The target is a bacterial HTH cro/C1-type domain-containing protein.

Target sequence: MTVSETKPSSRMKVAENVRVLRMAMGVSQEALALKAGFHRTYVSQVEREMVNLTVDNLDKLARALKVDSARLLAIPRKKKEKASP

Starting nanobody, numbered sequentially along the chain: EVQLVESGGGLVQTGGSLRLSCTASGSISSFDFIGWYRQVPGTQYELVAGIFLDESLMYEDSVKGRFTISRDNAKNTLYLQMNSLKPEDTGMYYCAGVRPGSNSPSWGQGTQVTVSS

Folding the sequences together gives this model.
């Protein structure tokens, strides 16, 4: 019971938006990481909220996902806040 | 298990219009992301247009100003209005979406769009 559910952090926003878009693109975490020019485990770490992303790395993810970088900070889920492990 | 069924594809002249429909067996408004994809044979899928849960829209650059994505939640239907069609828009068009908690997208079967010169 260590997670605050009052407001999503920027790490949580990026994690959820990257997951949704990566799945929408039909690519694995490793495939996205390689496409964006990262180590093969980077996207996994991003989606697990273990990375303090730089703005430049956010841009690399957004380019690989073909969205504006602001999209990765959008509020990811409104009707369903049930986190799953 | 949400099923997606596309319709509305066909043969059309350059400059013409088509409207694609994708009907969902469940609530179409519950997807974290739902959109239209296309594939030219021998290539990978590309996202053409999509709608996020917050209703913001996304378009591939080559279709901006020509295609309009929309959805009708009461009919559980996603639409793609395609105007000013070009031969390079030819391909198989798929409806697909990502549901909350899902580990894989839901895909339709596809509908063929052929634009003749």
């Amino acid at each position: 019971m260590t997670v605050s559910e009052t407001k999503p952090s920027s790490r949580m926003k990026v994690a959820e938006n990257v997951r949704v878009l990566r799945m929408a693109m039909g690519v694995s975490q490793e495939a996205l990481a390689l496409k964006a020019g990262f180590h093969r485990t980077y996207v996994s770490q991003v989606e697990r909220e273990m990375v303090n992303l730089t703005v430049d790395n956010l841009d690399k993810l957004a380019r690989a996902l073909k969205v504006d970088s602001a999209r990765l900070l959008a509020i990811p889920r409104k009707k369903k806040e049930k986190a799953s492990p | 298990e949400v099923q997606l069924v596309e319709s509305g594809g066909g043969l059309v002249q350059t400059g013409g219009s088509l409207r694609l429909s994708c009907t969902a067996s469940g609530s179409i408004s519950s997807f974290d992301f739902i959109g239209w994809y296309r594939q030219v044979p021998g290539t990978q899928y590309e996202l053409v247009a999509g709608i996020f849960l917050d209703e913001s829209l996304m378009y591939e650059d080559s279709v901006k100003g020509r295609f309009t994505i929309s959805r009708d939640n009461a009919k559980n239907t996603l639409y793609l209005q395609m105007n000013s069609l070009k031969p390079e828009d030819t391909g198989m068009y798929y409806c697909a979406g990502v549901r909350p908690g899902s580990n894989s997208p839901s895909w339709g079967q596809g509908t063929q769009v052929t634009v003749s010169s």

All structures and binding outcomes here come from computation, and none has been measured.

## Design 1: position 53

With p.Leu53Phe, the nanobody is predicted to outperform the starting design. In the binder's CDR2, Leu53 rests against the target's Arg77, while Phe53 also reaches Pro76. A flat ring plausibly suits both the proline and the arginine's long side chain. The backbone of binder residues Ser29 and Phe31 also gains hydrogen bonds to Arg77, although Phe33 leaves the target's Val20. This design becomes the current lead.

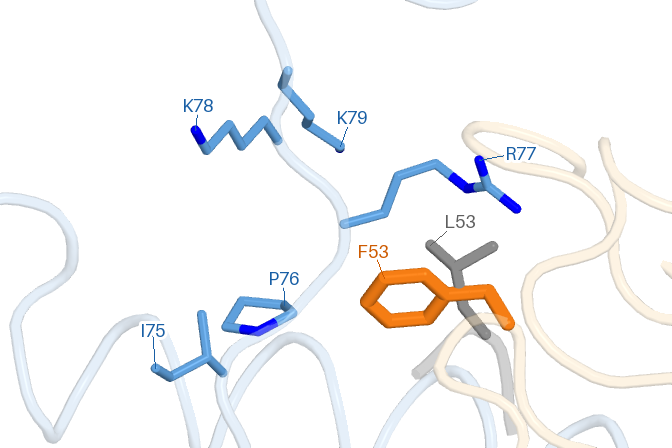
The p.Leu53Phe swap beside target residues Ile75 to Lys79, with the old side chain gray, the new one orange and the target blue. Only one of the repeated predictions is pictured each time, with dashes for its possible hydrogen bonds; the text goes by what most predictions agree on, which may be fewer bonds.

## Design 2: positions 29, 31, 33 and 56

Introducing p.Ser29Asn, p.Phe31Val, p.Phe33Asn and p.Ser56Gln sharply lowers predicted affinity. In the current lead, these binder positions supply backbone hydrogen bonds to the target's Arg77, packing against Ala24 and a hydrogen bond to Arg71. The variant cannot be placed reliably, so its contacts are unknown. Removing two CDR1 rings may disrupt that loop, but no single swap can be blamed.

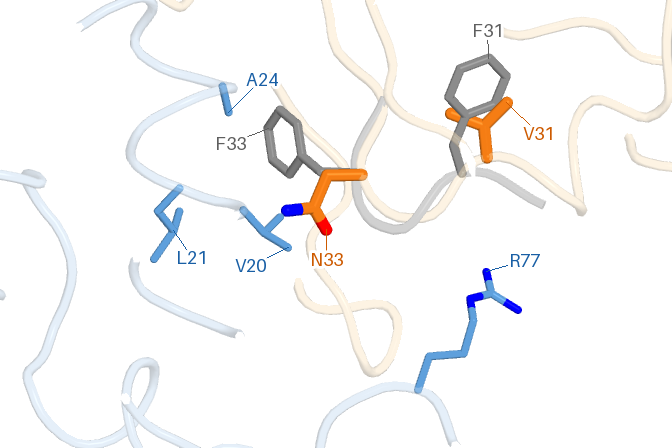
The p.Phe33Asn and p.Phe31Val swaps, overlaid on the earlier pose, with target residues Val20, Leu21, Ala24 and Arg77.

## Design 3: positions 54 and 103

Together, p.Asp54Glu and p.Asn103Asp may make the binder less potent, according to the prediction. The binder's Asp54 forms a salt bridge with the target's Arg71. The longer Glu54 pairs with Arg77 instead, and the binder's Asp32 loses its own bridge to that arginine. Binder position 103 only grazes the target's Met23 either way. The rearranged charge pairs are a plausible cause, though the swaps are not separated.

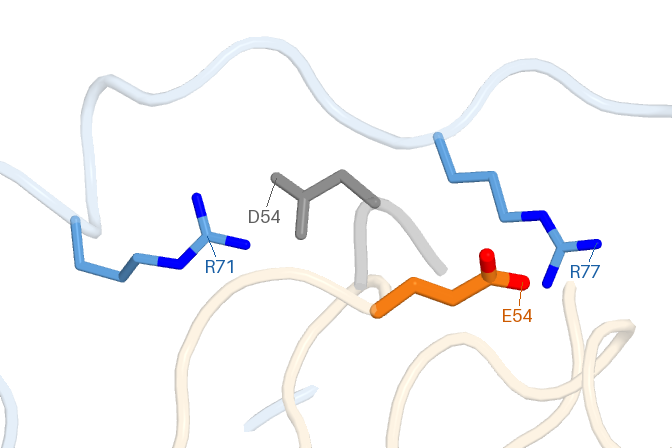
The p.Asp54Glu swap with the target's Arg71 and Arg77.

## Design 4: position 105

For p.Pro105Arg, the computed comparison with the current lead comes out better. In the binder's CDR3, Pro105 hardly reaches the target's Met23. Arg105 lies against Met23 and Ala24 and donates a hydrogen bond to the Ala24 backbone. Carbonyls near a helix end are often free to accept such bonds, which may explain why a long donor suits this spot. Arg105 is carried forward.

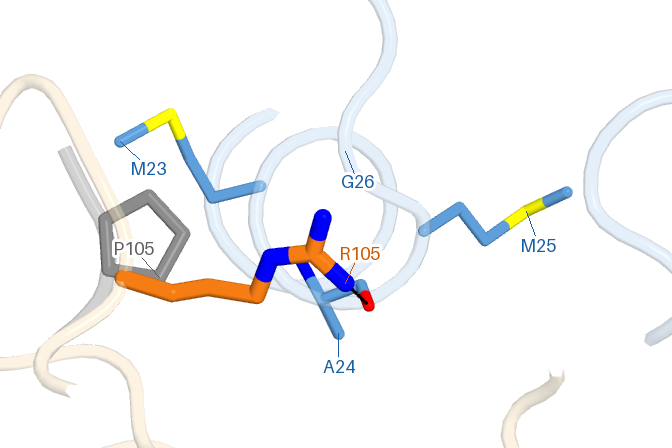
The p.Pro105Arg swap beside the target's Met23, Ala24, Met25 and Gly26.

## Design 5: position 30

The p.Ser30Tyr variant brings no real gain or loss in predicted binding. This CDR1 position bonds to the target's Arg77 through its backbone, which tyrosine does as well as serine. Elsewhere, the binder's Met58 meets the target's Leu21, while Arg105 stops packing against Met23 and Ala24. The current lead keeps Ser30.

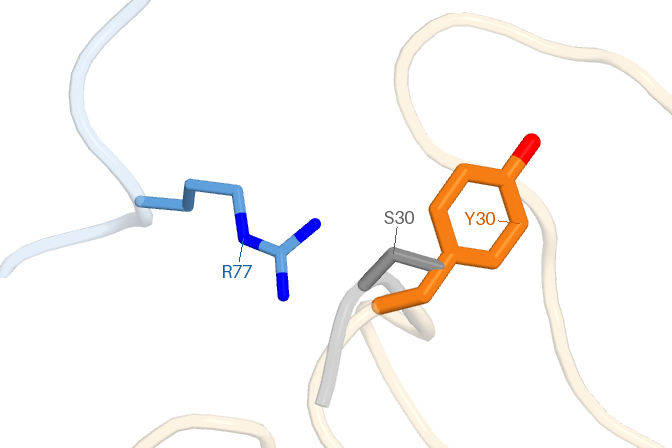
The p.Ser30Tyr swap next to the target's Arg77.

## Design 6: position 53

With p.Phe53Tyr, the design is predicted to roughly match the current lead. The binder's ring still covers the target's Pro76 and Arg77, and Tyr53 adds hydrogen bonds to the backbone from Ile75 to Arg77. However, the binder's Ser30 loses its bond to Arg77. New hydrogen bonds also replace bonds to water, so their net value may be small. Phe53 stays.

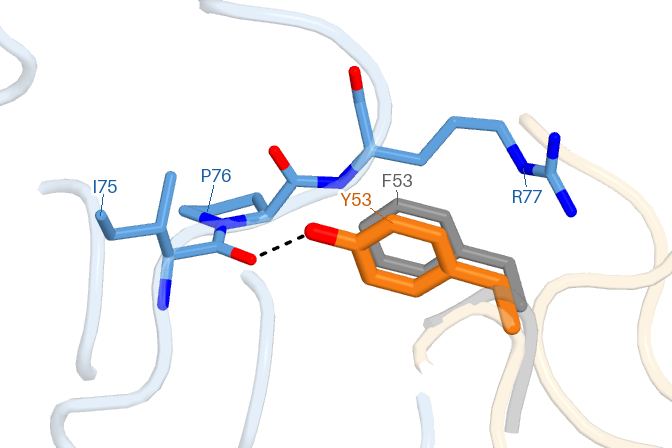
The p.Phe53Tyr swap with the target's Ile75, Pro76 and Arg77.

## Design 7: positions 32 and 52

Introducing p.Asp32Phe and p.Phe52Tyr greatly reduces modelled affinity. In the current lead, the binder's Asp32 bridges to the target's Arg19 and Arg77, though it sits near the like-charged Glu16. The binder's Phe52 nestles against the target's Val20, Leu21 and Arg71. No dependable pose emerges for the variant. Lost salt bridges or a hydroxyl pushed into a greasy patch could be responsible, and this pair cannot tell us which.

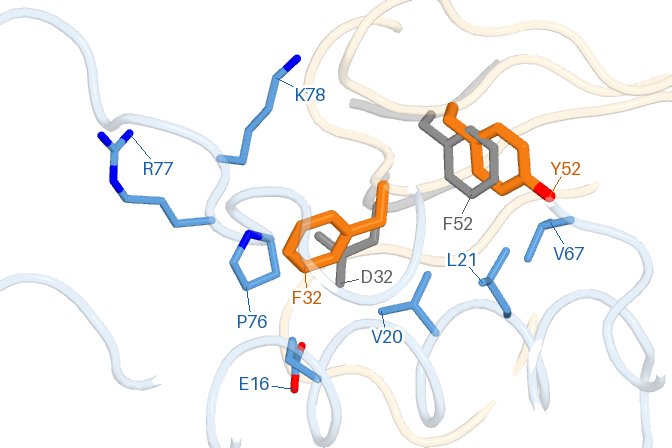
The p.Asp32Phe and p.Phe52Tyr swaps among target residues including Glu16, Val20, Leu21 and Arg77.

## Design 8: position 33

On its own, p.Phe33Tyr may leave the binder less potent than the current lead, the model suggests. Both rings touch the target's Ala24, but the binder's Asp54 and Ser56 lose their bonds to Arg71, and Ser30 loses its bond to Arg77. Accommodating the hydroxyl perhaps nudges the neighbouring loops out of place. Phe33 is retained.

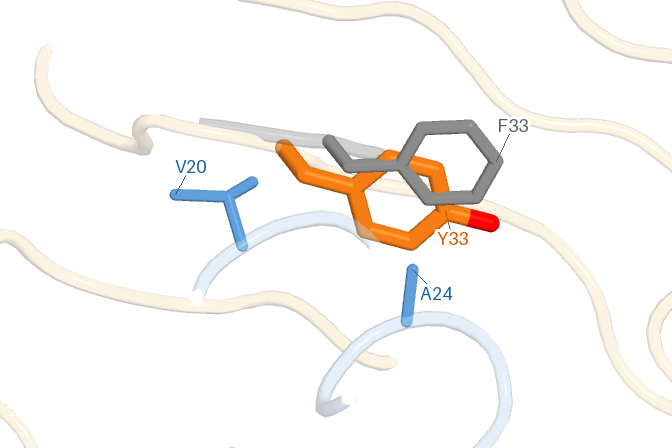
The p.Phe33Tyr swap beside the target's Val20 and Ala24.

## Design 9: positions 32 and 56

For p.Asp32Leu with p.Ser56Phe, predicted binding is better than the current lead's. The binder's Leu32 gives up the salt bridges but escapes the repulsion from the target's Glu16, and it packs against Val20 and Arg77. In CDR2, Phe56 replaces a hydrogen bond to the target's Arg71 with ring packing.

The pair succeeds even though the binder's Val98 and Arg105 stop packing against Ala24. It suggests that the target's arginines can serve as surfaces to cover as well as charges to pair. Both swaps are carried forward and share the credit.

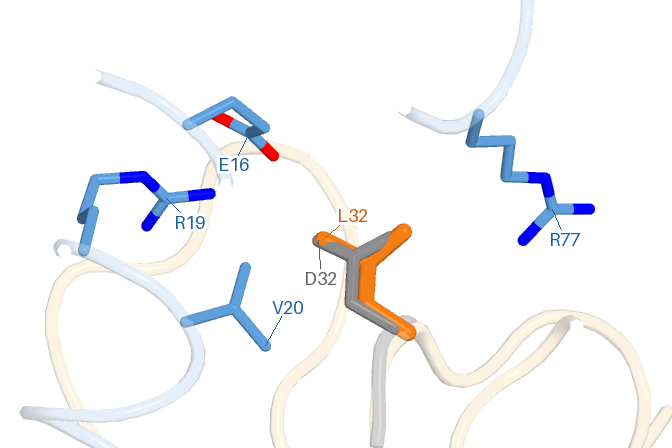
The p.Asp32Leu swap with the target's Glu16, Arg19, Val20 and Arg77.

## Design 10: positions 30, 58, 98 and 104

The variant with p.Ser30Tyr, p.Met58Leu, p.Val98Ile and p.Ser104Thr is a keeper, with stronger predicted binding. The binder's Tyr30 keeps its backbone bond to the target's Arg77 and now leans on Lys82 and Ala83. In CDR3, Ile98 is slightly larger than valine and touches the target's Ala24 as well as Met23.

Meanwhile, the binder's Leu58 draws back from the target's Leu21 and Val67, Arg105 stops packing on Met23, and position 104 remains marginal. The added packing may explain the gain, but Tyr30 alone was neutral earlier and no swap is isolated here. All four enter the current lead.

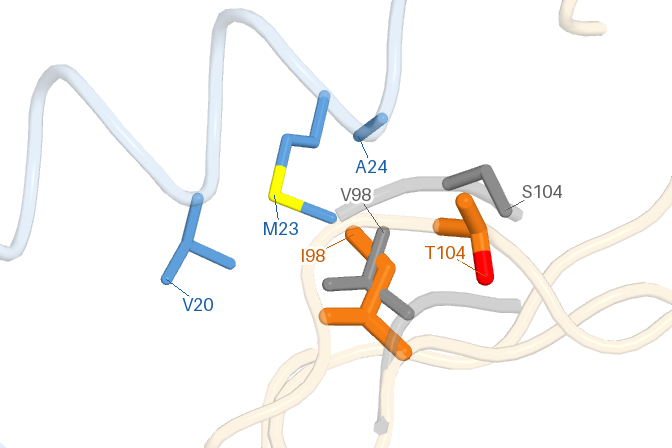
The p.Val98Ile and p.Ser104Thr swaps near the target's Val20, Met23 and Ala24.

## Design 11: positions 33, 53, 56 and 104

With p.Phe33Ile, p.Phe53Leu, p.Phe56Leu and p.Thr104Ala, the design is predicted to fall far short of the current lead. The binder's Ile33 and Leu56 still touch their target partners and Ala104 stays peripheral, but the pose shifts. Binder residues Ser29, Tyr30, Leu32 and Leu53 all lose their hold on the target's Arg77. Three rings have given way to branched side chains, so shape probably matters alongside hydrophobicity.

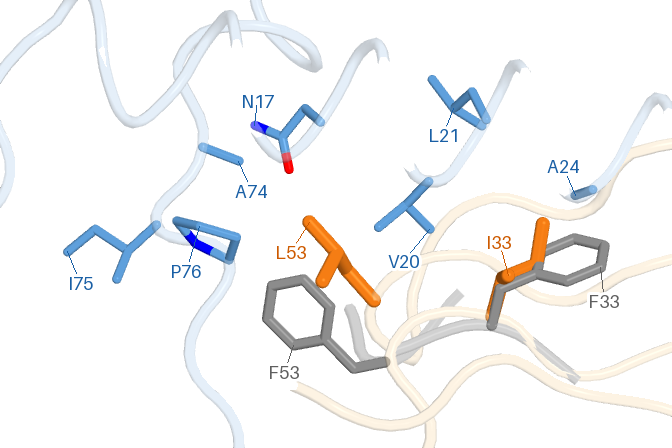
The p.Phe53Leu and p.Phe33Ile swaps, with the old binder overlaid on the new pose, near target residues including Val20, Ala24 and Pro76.

## Design 12: position 105

Introducing p.Arg105Asn lowers the expected affinity. The binder's Arg105 bonds to the backbone of the target's Ala24, whereas Asn105 merely brushes Met23, much as proline did. Asparagine can donate hydrogen bonds, but it is probably too short here. Arg105 stays.

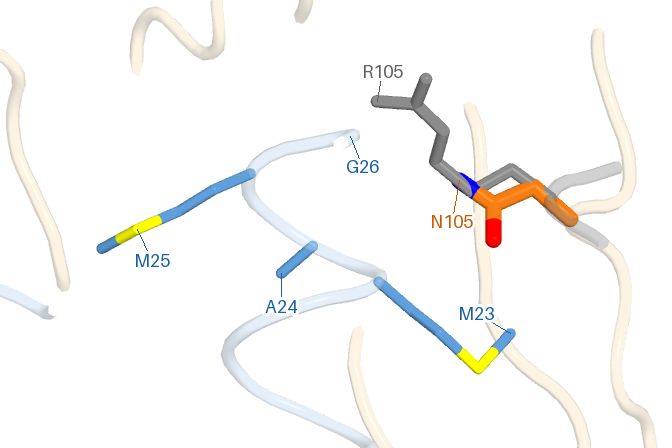
The p.Arg105Asn swap beside target residues Met23 to Gly26.

## Design 13: positions 33, 53, 56 and 105

Combining p.Phe33Tyr, p.Phe53Ile, p.Phe56Trp and p.Arg105Lys may weaken the binder, by the model's estimate. The binder's Ile53 leaves the target's Pro76 and Arg77 for Lys78, and Ser29, Tyr30 and Leu32 also release Arg77. The binder's Trp56 keeps the contacts with Val67 and Arg71, Tyr33 adds Val20, and Lys105 bonds to the backbone of Met23 instead of Ala24. Losing Arg77 echoes design 11, but Tyr33 was also unfavorable alone, so the blame is uncertain.

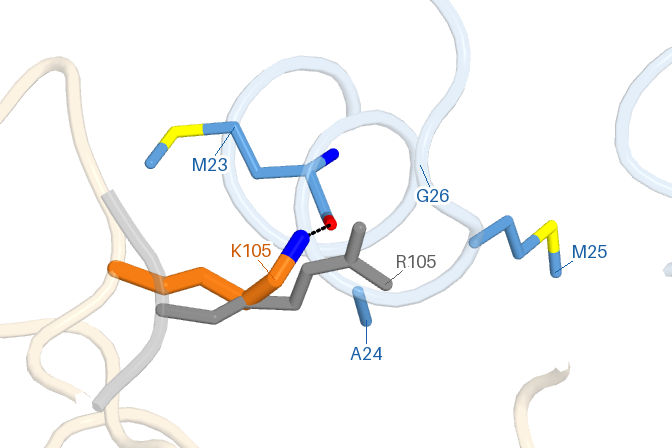
The p.Arg105Lys swap beside target residues Met23 to Gly26.

## Design 14: position 56

For p.Phe56Gln, computed binding is worse than the current lead's. The binder's Phe56 covers the target's Val67 and Arg71, while Gln56 offers only a hydrogen bond to Arg71. The binder's Phe52 trades Val20 for Arg71, and framework Leu47 meets the target's Met25. This single swap supports the idea that packing is worth more here than a polar bond. Phe56 stays.

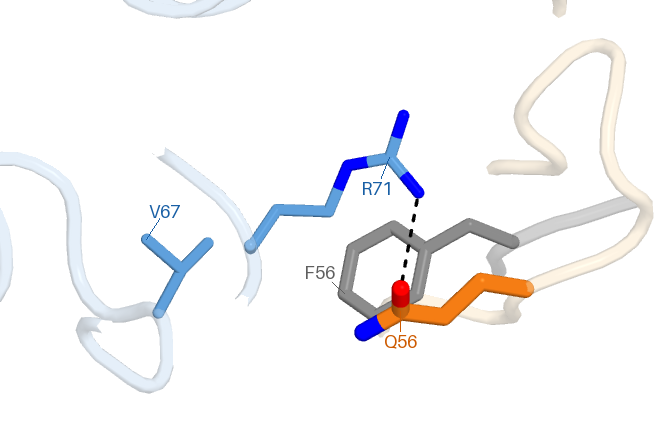
The p.Phe56Gln swap with the target's Val67 and Arg71.

## Design 15: positions 27 and 53

The variant with p.Ser27Leu and p.Phe53Tyr shows no clear gain or loss in predicted affinity. The binder's Ser27 only skims the target's Ser84 and Pro85, and Leu27 finds no lasting partner. Tyr53 preserves the ring's packing and bonds to the backbone of the target's Ile75, again without evident benefit. Neither swap is adopted.

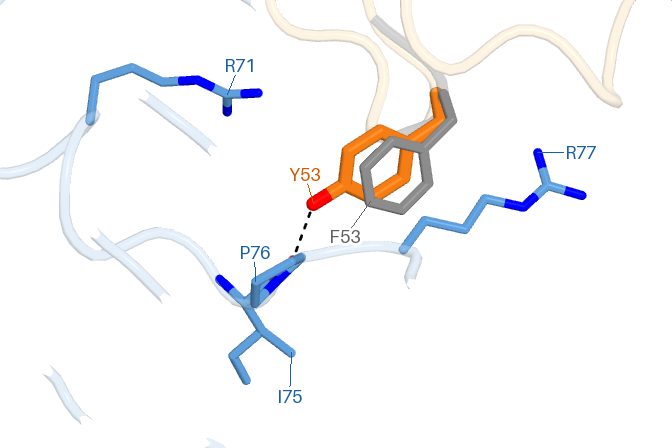
The p.Phe53Tyr swap with the target's Arg71, Ile75, Pro76 and Arg77.

## Design 16: position 102

With p.Ser102Phe, the design is predicted to stand about level with the current lead. This binder position bonds to the target's Arg19 through its backbone in both versions. The ring gains no contact, which likely explains the indifference. Ser102 remains.

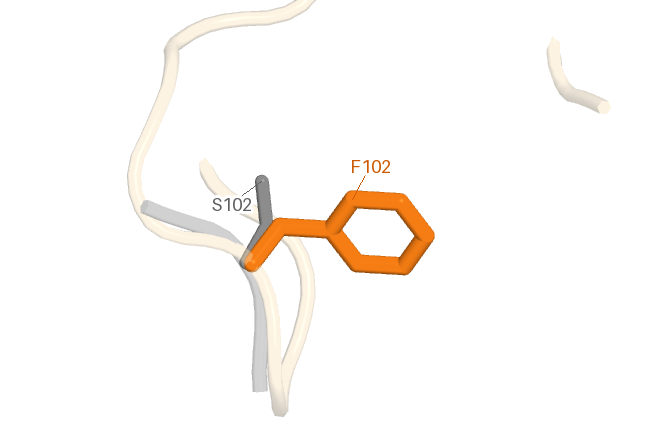
The p.Ser102Phe swap, with no target residue near enough to be drawn.

## Design 17: position 32

Introducing p.Leu32Tyr leaves predicted affinity about the same. The binder's Tyr32 keeps leucine's contacts with the target's Val20 and Arg77, adds Glu16 and Pro76, and bonds to the Arg77 backbone. The binder's Pro100 also reaches Arg77, but Arg105 loses its bond to Ala24, perhaps offsetting the gains. Leu32 stays. Since a ring fits here, suspicion in design 7 leans toward Tyr52, although the surrounding sequence differs.

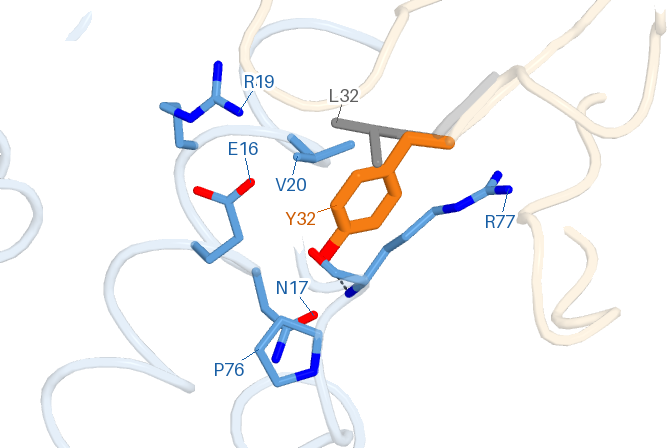
The p.Leu32Tyr swap among target residues including Glu16, Val20, Pro76 and Arg77.

## What the target wants

The best overall is design 10, which has a confidently modelled interface and is predicted to bind far better than the start. It carries p.Ser30Tyr, p.Asp32Leu, p.Leu53Phe, p.Ser56Phe, p.Met58Leu, p.Val98Ile, p.Ser104Thr and p.Pro105Arg.

Final sequence: EVQLVESGGGLVQTGGSLRLSCTASGSISYFLFIGWYRQVPGTQYELVAGIFFDEFLLYEDSVKGRFTISRDNAKNTLYLQMNSLKPEDTGMYYCAGIRPGSNTRSWGQGTQVTVSS

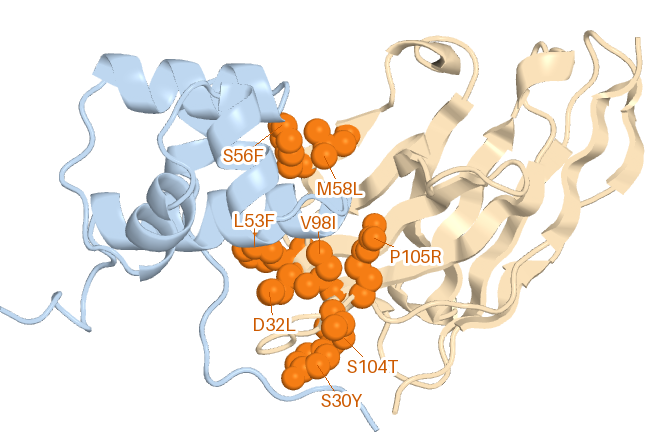
The final complex, with the target pale blue, the binder pale orange and the side chains that differ from the start as orange spheres.

The predictions favor nonpolar cover for the target's helical patch of Val20, Leu21, Met23 and Ala24, supplied by the binder's Leu32, Phe33, Phe52 and Ile98. The target's Ala24 backbone accepts hydrogen bonds from framework Tyr37 and from position 105, where the long arginine beats proline and asparagine.

Around the target's Pro76 and Arg77, they favor phenylalanine or tyrosine at binder position 53, leucine or tyrosine at 32, and backbone bonds from 29 and 30. At the target's Val67 and Arg71, they favor the ring of the binder's Phe56, with Asp54 supplying the salt bridge.

The swaps to avoid are tyrosine at binder position 33, glutamine at 56 and asparagine at 105, along with combinations that strip out several rings or loosen the hold on the target's Arg77. Tyr52 and Glu54 deserve caution, though neither was tried alone. Adding bulk at binder positions 27 or 102 brings no predicted benefit.